The starting design is an antibody Fv against the house dust mite allergen Der p 2. Every complex described here is modelled, so contacts and binding outcomes are predictions, not measurements.

Target: DQVDVKDCANHEIKKVLVPGCHGSEPCIIHRGKPFQLEAVFEANQNTKTAKIEIKASIDGLEVDVPGIDPNACHYMKCPLVKGQQYDIKYTWNVPKIAPKSENVVVTVKVMGDDGVLACAIATHAKIRD

Starting design: VH: QITLKESGPTLVKPTQTLTLTCTFSGFPLNDDVMGISWIRQPPGKALEWLALIYGEGQKENNPSLKSRLTVTKDTSKNQVVLTMTNMDPVDTATYYCARYGFIIPFDYWGQGTLVTVSS VL: DIQMTQSPSSLSTSVGDRVTITCRASQGVSRYLAWYQQKPGKAPKLLIYEANKLQSGVASRFSGSGSGTDFTFTISSLQPEDVATYFCQQTGLDGITFGQGTKLEIK

Computed backbone of the complex, before any changes:
Amino acid sequence: DQVDVKDCANHEIKKVLVPGCHGSEPCIIHRGKPFQLEAVFEANQNTKTAKIEIKASIDGLEVDVPGIDPNACHYMKCPLVKGQQYDIKYTWNVPKIAPKSENVVVTVKVMGDDGVLACAIATHAKIRD
Amino acid sequence: QITLKESGPTLVKPTQTLTLTCTFSGFPLNDDVMGISWIRQPPGKALEWLALIYGEGQKENNPSLKSRLTVTKDTSKNQVVLTMTNMDPVDTATYYCARYGFIIPFDYWGQGTLVTVSS
Amino acid sequence: DIQMTQSPSSLSTSVGDRVTITCRASQGVSRYLAWYQQKPGKAPKLLIYEANKLQSGVASRFSGSGSGTDFTFTISSLQPEDVATYFCQQTGLDGITFGQGTKLEIK
């Protein structure tokens, strides 16, 4: 369902959908299982490339999230055209031995040829079994 | 300088319990993303992961050995302890402790200690 | 349990040659794949993590690629000090497992 995120760019992201999560309620990332998300955003530039960068703060420690395919063009049709809306669906396979935490902040940034395409901060995530 | 060193008996009889201590220095073991792991290597064979304990206490064990393994830590002594029950000659191996990070796995290893299990 | 199978099990080649070692996972492990070097009597040394990221202090002749189930480790120009056994390692959905190793020798 639609989840609340904090914009860290210029409101290019129109909505974020996570199955089983809603609004500002806790959103559980289950260890050893796929975690799926969908984001709808409007391109702010013409770009041939799109790179996904994901960082997490786990109990206050910032880490690069492992196992991420950084090429967003594998999940949407590139090149992007400025002003057009794009829908990207992504699945993160969560390691079974990932640390559990009740205090996870995830920052997702997508970079194009001319800078930031989209940026969102999710503050209601938790990593559990 | 990050270091890890394994200590404990080098000869154990079948059915006995092995207790190994990893003494580490040069980094704190006090967060959710960094831990100490035990790995063994039988002579001439592949490495086998045994157990992991994160700095805040979360534990993970190799499921095939889970009933035989206990891992604990004493951060005041900079030590992590592995206990492995019901030793058998097939458990003869070099036992390593290594630092494990959620991001960068096994970046620092101890020198290893050979444990022989025989009558 | 995710099994890691390396190929070849051993190889012998010349200084300056390009070396390629492959690792296959029995199930997809995304990019959760590391490569280690182990010399006789020594602990393993981490070379590459997350399939293609070079560990700090590791020579640039070492590289890795792949995702999912099929991974490749490359030494672009073999040096004498590279004689060792090389292991892949996954931290995928079901714990941590290592490949059986590839023994690399110089002719």

Numbering runs sequentially along each chain. VH Phe102 sits among target Ile58, Pro66, Pro95, Ala98 and Pro99, while both chains surround target Ile97. Salt bridges join VH Glu60 to target Arg31, and VL Arg31 to target Asp69. Each step edits the working design, meaning the best so far.

## Step 1: VH V33L/Y100F

Would VH V33L/Y100F make binding worse or better?

Prediction: neither. In CDR-H1, the longer leucine keeps valine's contacts with target Ile58 and Val63 and adds Leu61. In CDR-H3, phenylalanine meets target Ile97 as tyrosine does. The working design is unchanged.

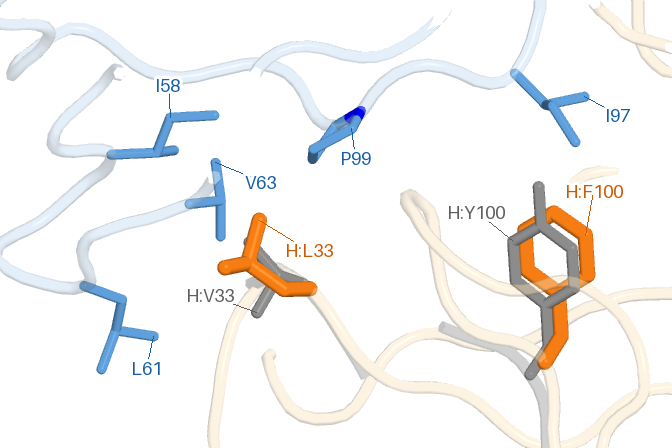
VH V33L/Y100F, with old side chains gray, new ones orange, and target Ile58, Leu61, Val63 and Ile97 blue. Here and below, any dashes link polar atoms that lie close in one sampled model; only those that persist from model to model count as bonds in the text.

## Step 2: VL L93I

Is binding impaired by VL L93I?

Prediction: no, it is preserved. Both isomers rest against target Gly32 and Asn93, so branching seems unimportant at this CDR-L3 position. Leucine stays.

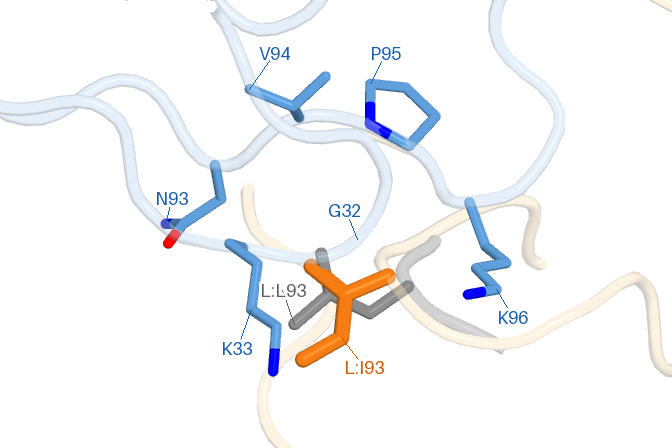
VL L93I with target Gly32, Lys33 and Asn93.

## Step 3: VH Y100W/VL G92I

Does VH Y100W/VL G92I reduce binding?

Prediction: no, binding holds. Tryptophan maintains the contact with target Ile97. In CDR-L3, isoleucine keeps glycine's backbone hydrogen bond to target Lys96 and reaches Asn93. However, VL Ser30 and Leu93 let go of that asparagine, perhaps offsetting the gain. Neither edit is kept.

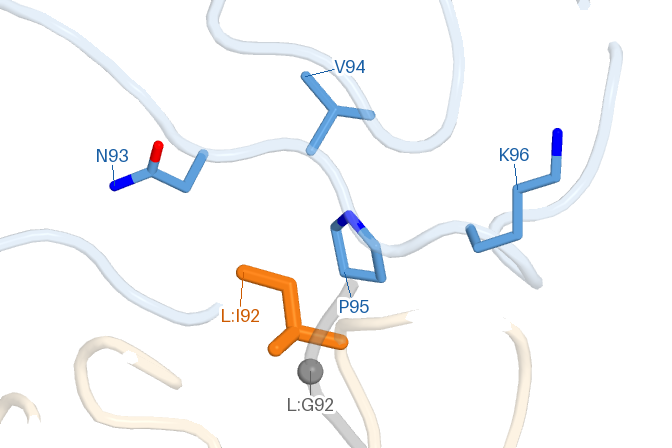
VL G92I with target Asn93, Pro95 and Lys96.

## Step 4: VH F102Y/VL R31H

Would VH F102Y/VL R31H weaken or strengthen binding?

Prediction: it weakens it greatly, and both edits are dropped. The Fv cannot be placed reliably, so its new contacts are unknown. A hydroxyl may be unwelcome in the nonpolar surroundings of VH Phe102, and histidine may fail to replace arginine's salt bridge to target Asp69.

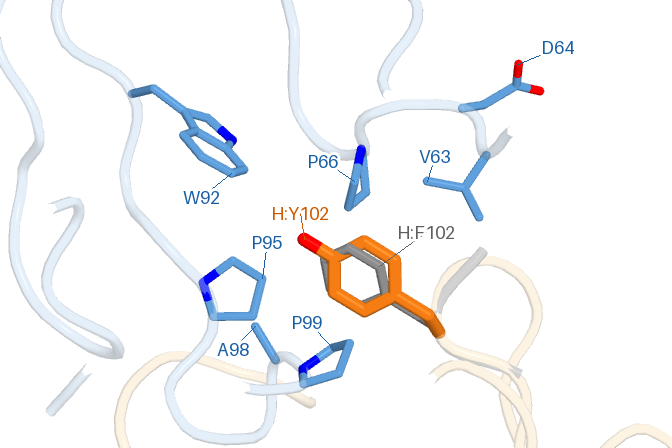
VH F102Y with target Pro66, Trp92, Pro95 and Pro99.

## Step 5: VH D31Y

Is binding impaired by VH D31Y?

Prediction: yes, it is impaired. Tyrosine touches target Leu61 just as aspartate does, but other VH residues lose contact with target Ile58, Asp59 and Val63. The edit may shift how CDR-H1 sits, and it is set aside.

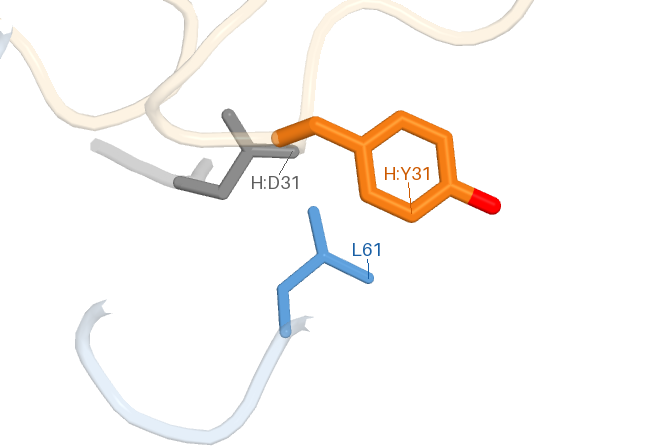
VH D31Y with target Leu61.

## Step 6: VH D32A

Does VH D32A reduce binding?

Prediction: no, it increases it slightly. This CDR-H1 aspartate lies against the equally negative target Asp59. Alanine keeps the contact and probably relieves repulsion, although VH Glu56 now approaches the same charge. The edit joins the working design.

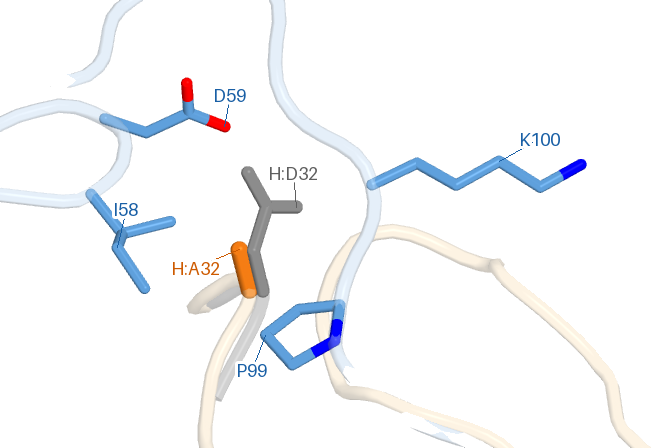
VH D32A with target Ile58 and Asp59.

## Step 7: VH D31F/VL E50H

Would the Fv bind worse or better with VH D31F/VL E50H?

Prediction: about the same. Phenylalanine retains the contact with target Leu61, so ring size alone is unlikely to explain step 5. In CDR-L2, histidine stays against target Pro66 but lacks glutamate's hydrogen bond to the Gly67 backbone. Neither edit is kept.

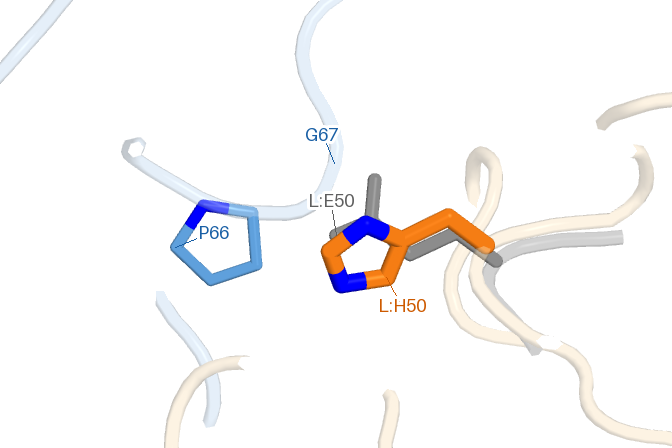
VL E50H with target Pro66 and Gly67.

## Step 8: VL G92L

Does binding suffer with VL G92L?

Prediction: not at all; it is enhanced, and the edit is kept. Leucine preserves the backbone hydrogen bond to target Lys96 and adds packing against Asn93, which VL Tyr32 now also leans on. Filling the space beside glycine may help. Isoleucine makes similar contacts without benefit in step 3, so either shape or the accompanying edit could matter.

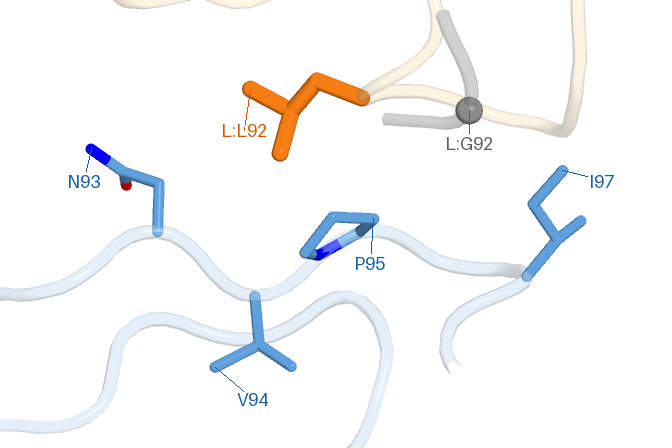
VL G92L with target Asn93, Val94 and Pro95.

## Step 9: VL Y32N/L93D

Does VL Y32N/L93D lower affinity?

Prediction: no, it raises it slightly. In CDR-L1, tyrosine hydrogen-bonds to target Trp92 and the backbones of Pro66 and Asn93, whereas asparagine only grazes this patch. VL Asp93 brushes target Lys96, replacing a leucine that by now has no stable contact, and VL Asp94 settles against that lysine.

Negative charge near a lysine may help, but the contacts do not readily explain the gain. Both edits are carried forward.

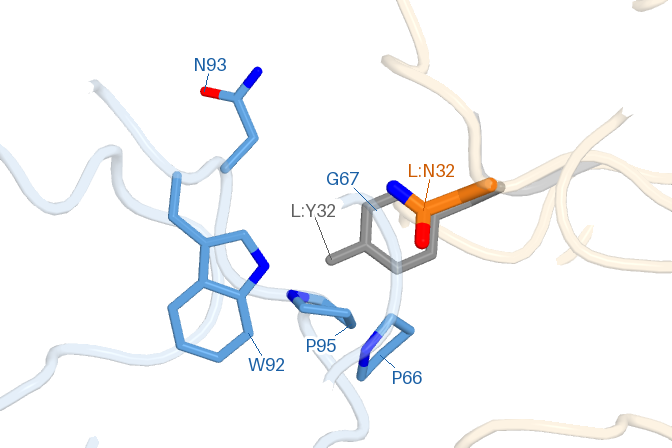
VL Y32N with target Pro66, Gly67, Trp92 and Asn93.

## Step 10: VL N32F

Would VL N32F make binding worse or better?

Prediction: neither. The ring restores packing against target Pro66, Gly67 and Pro95, but VH Ile103 loses Pro66 and VL Leu92 loses Pro95. These changes may cancel out. Asparagine stays.

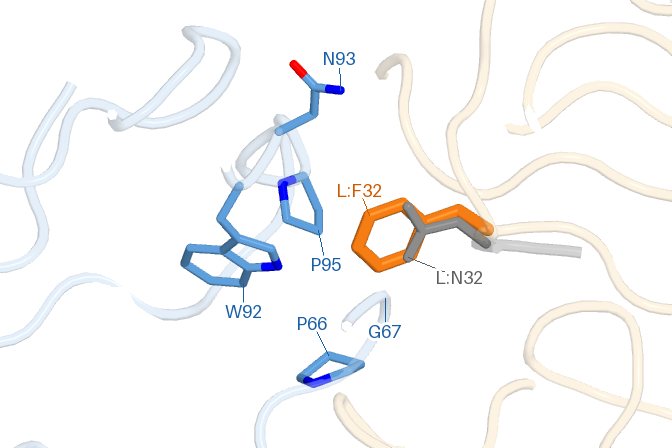
VL N32F with target Pro66, Gly67 and Pro95.

## Step 11: VH E60I

Is binding impaired by VH E60I?

Prediction: yes, it is weaker. Both side chains touch target Ile97 from CDR-H2, but only glutamate forms a salt bridge with target Arg31. Losing that charge pair is the likely cost, and glutamate stays.

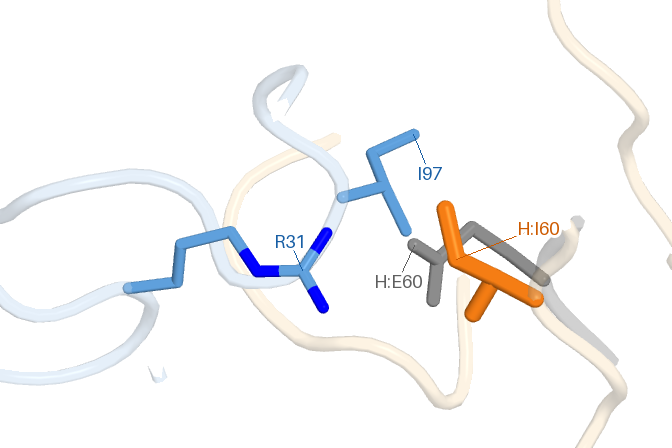
VH E60I with target Arg31 and Ile97.

## Step 12: VH D31A/VL D94I

Does VH D31A/VL D94I reduce binding?

Prediction: yes, it does. Alanine still meets target Leu61, and isoleucine keeps Lys96 while adding Ile97, but VH Phe102 loses target Ile58. Removing an acid beside the lysine may hurt, though either edit could be responsible. Both are dropped.

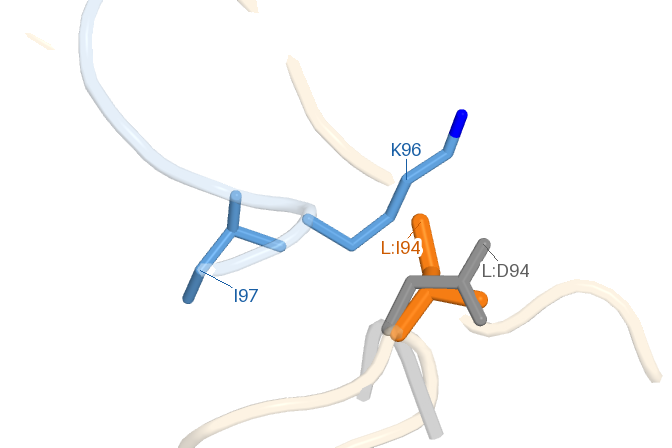
VL D94I with target Lys96 and Ile97.

## Step 13: VH E56K/I103T

Would the Fv bind worse or better with VH E56K/I103T?

Prediction: slightly better. In CDR-H2, a glutamate with no lasting contact becomes a lysine that just reaches the oppositely charged target Asp59. In CDR-H3, threonine gives up isoleucine's contact with target Pro66 but stays against Asp64 and hydrogen-bonds to its backbone. Either change could help, and both are kept.

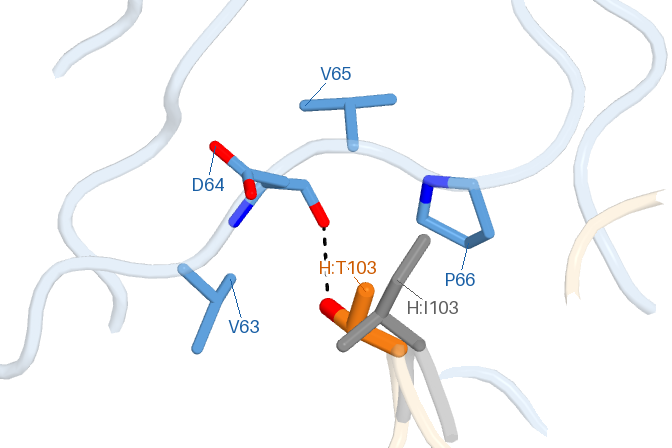
VH I103T with target Val63, Asp64 and Pro66.

## Step 14: VH K56R

Does binding suffer with VH K56R?

Prediction: no, it is preserved. Arginine turns lysine's glancing contact with target Asp59 into a salt bridge, while VL Asn32 loses a hydrogen bond to the target Gly67 backbone. A charge pair must shed water to form, which may limit its benefit. Lysine stays.

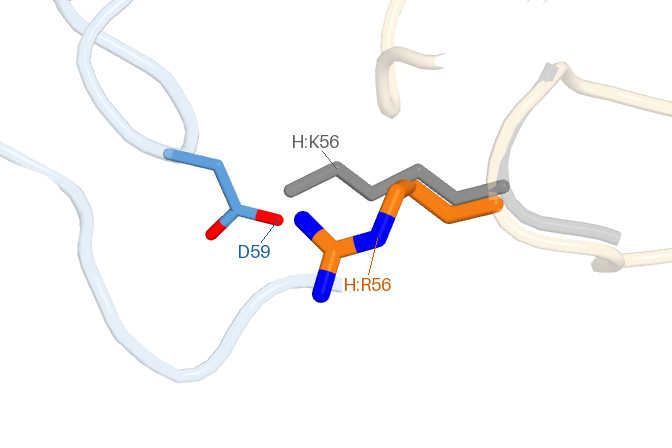
VH K56R with target Asp59.

## Step 15: VH Y100I/VL R31H

Does VH Y100I/VL R31H reduce binding?

Prediction: no, binding holds, and neither edit is kept. Isoleucine scarcely reaches target Ile97, but VH Leu52 picks up that contact. Histidine lies against target Gly67 and Asp69, replacing arginine's contacts with Asp69 and Pro70. Its tolerance here points toward VH F102Y as the problem in step 4, although the background differs.

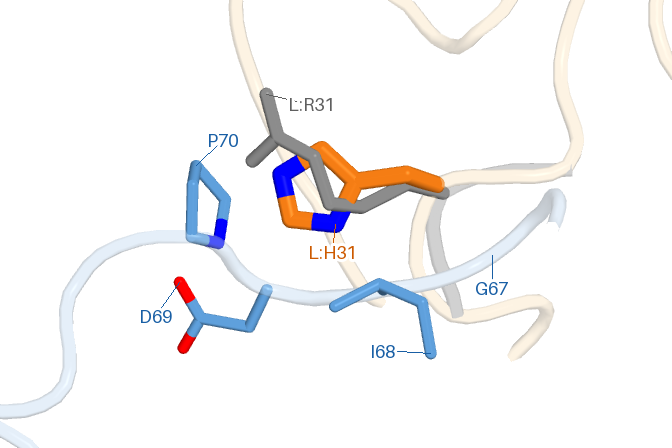
VL R31H with target Gly67, Asp69 and Pro70.

## The resulting design

The best design is the one from step 13, carrying VH D32A/E56K/I103T and VL Y32N/G92L/L93D. It is predicted to bind far better than the start, with a confidently modelled interface.

Final design: VH: QITLKESGPTLVKPTQTLTLTCTFSGFPLNDAVMGISWIRQPPGKALEWLALIYGKGQKENNPSLKSRLTVTKDTSKNQVVLTMTNMDPVDTATYYCARYGFTIPFDYWGQGTLVTVSS VL: DIQMTQSPSSLSTSVGDRVTITCRASQGVSRNLAWYQQKPGKAPKLLIYEANKLQSGVASRFSGSGSGTDFTFTISSLQPEDVATYFCQQTLDDGITFGQGTKLEIK

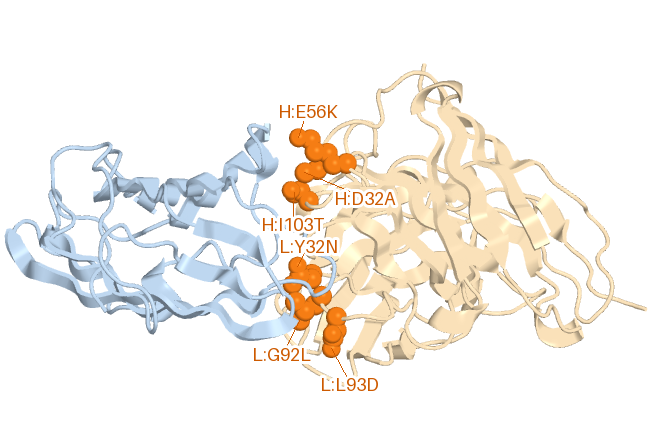
The whole final complex, with the target pale blue, the binder pale orange and side chains that differ from the start as orange spheres.

## What Der p 2 wants from a binder

The predictions favor a nonpolar center, with phenylalanine at VH 102 against the target's proline-rich patch. Beside it, they favor glutamate at VH 60 to pair with target Arg31, and leucine at VL 92 to cover target Asn93 while its backbone bonds to Lys96.

Around this center, they favor compatible charges, including a small neutral residue at VH 32 near target Asp59. Paired edits give more tentative support to a basic residue at VH 56, threonine at VH 103 beside target Asp64, and acids at VL 93 and 94 near target Lys96. VH 100 and VL 32 appear to accept varied side chains.

The predictions argue against tyrosine at VH 31 and probably VH 102, and against replacing acids near target Arg31 or Lys96 with hydrophobic residues. An added contact alone does not ensure better predicted binding, since others are often lost in exchange.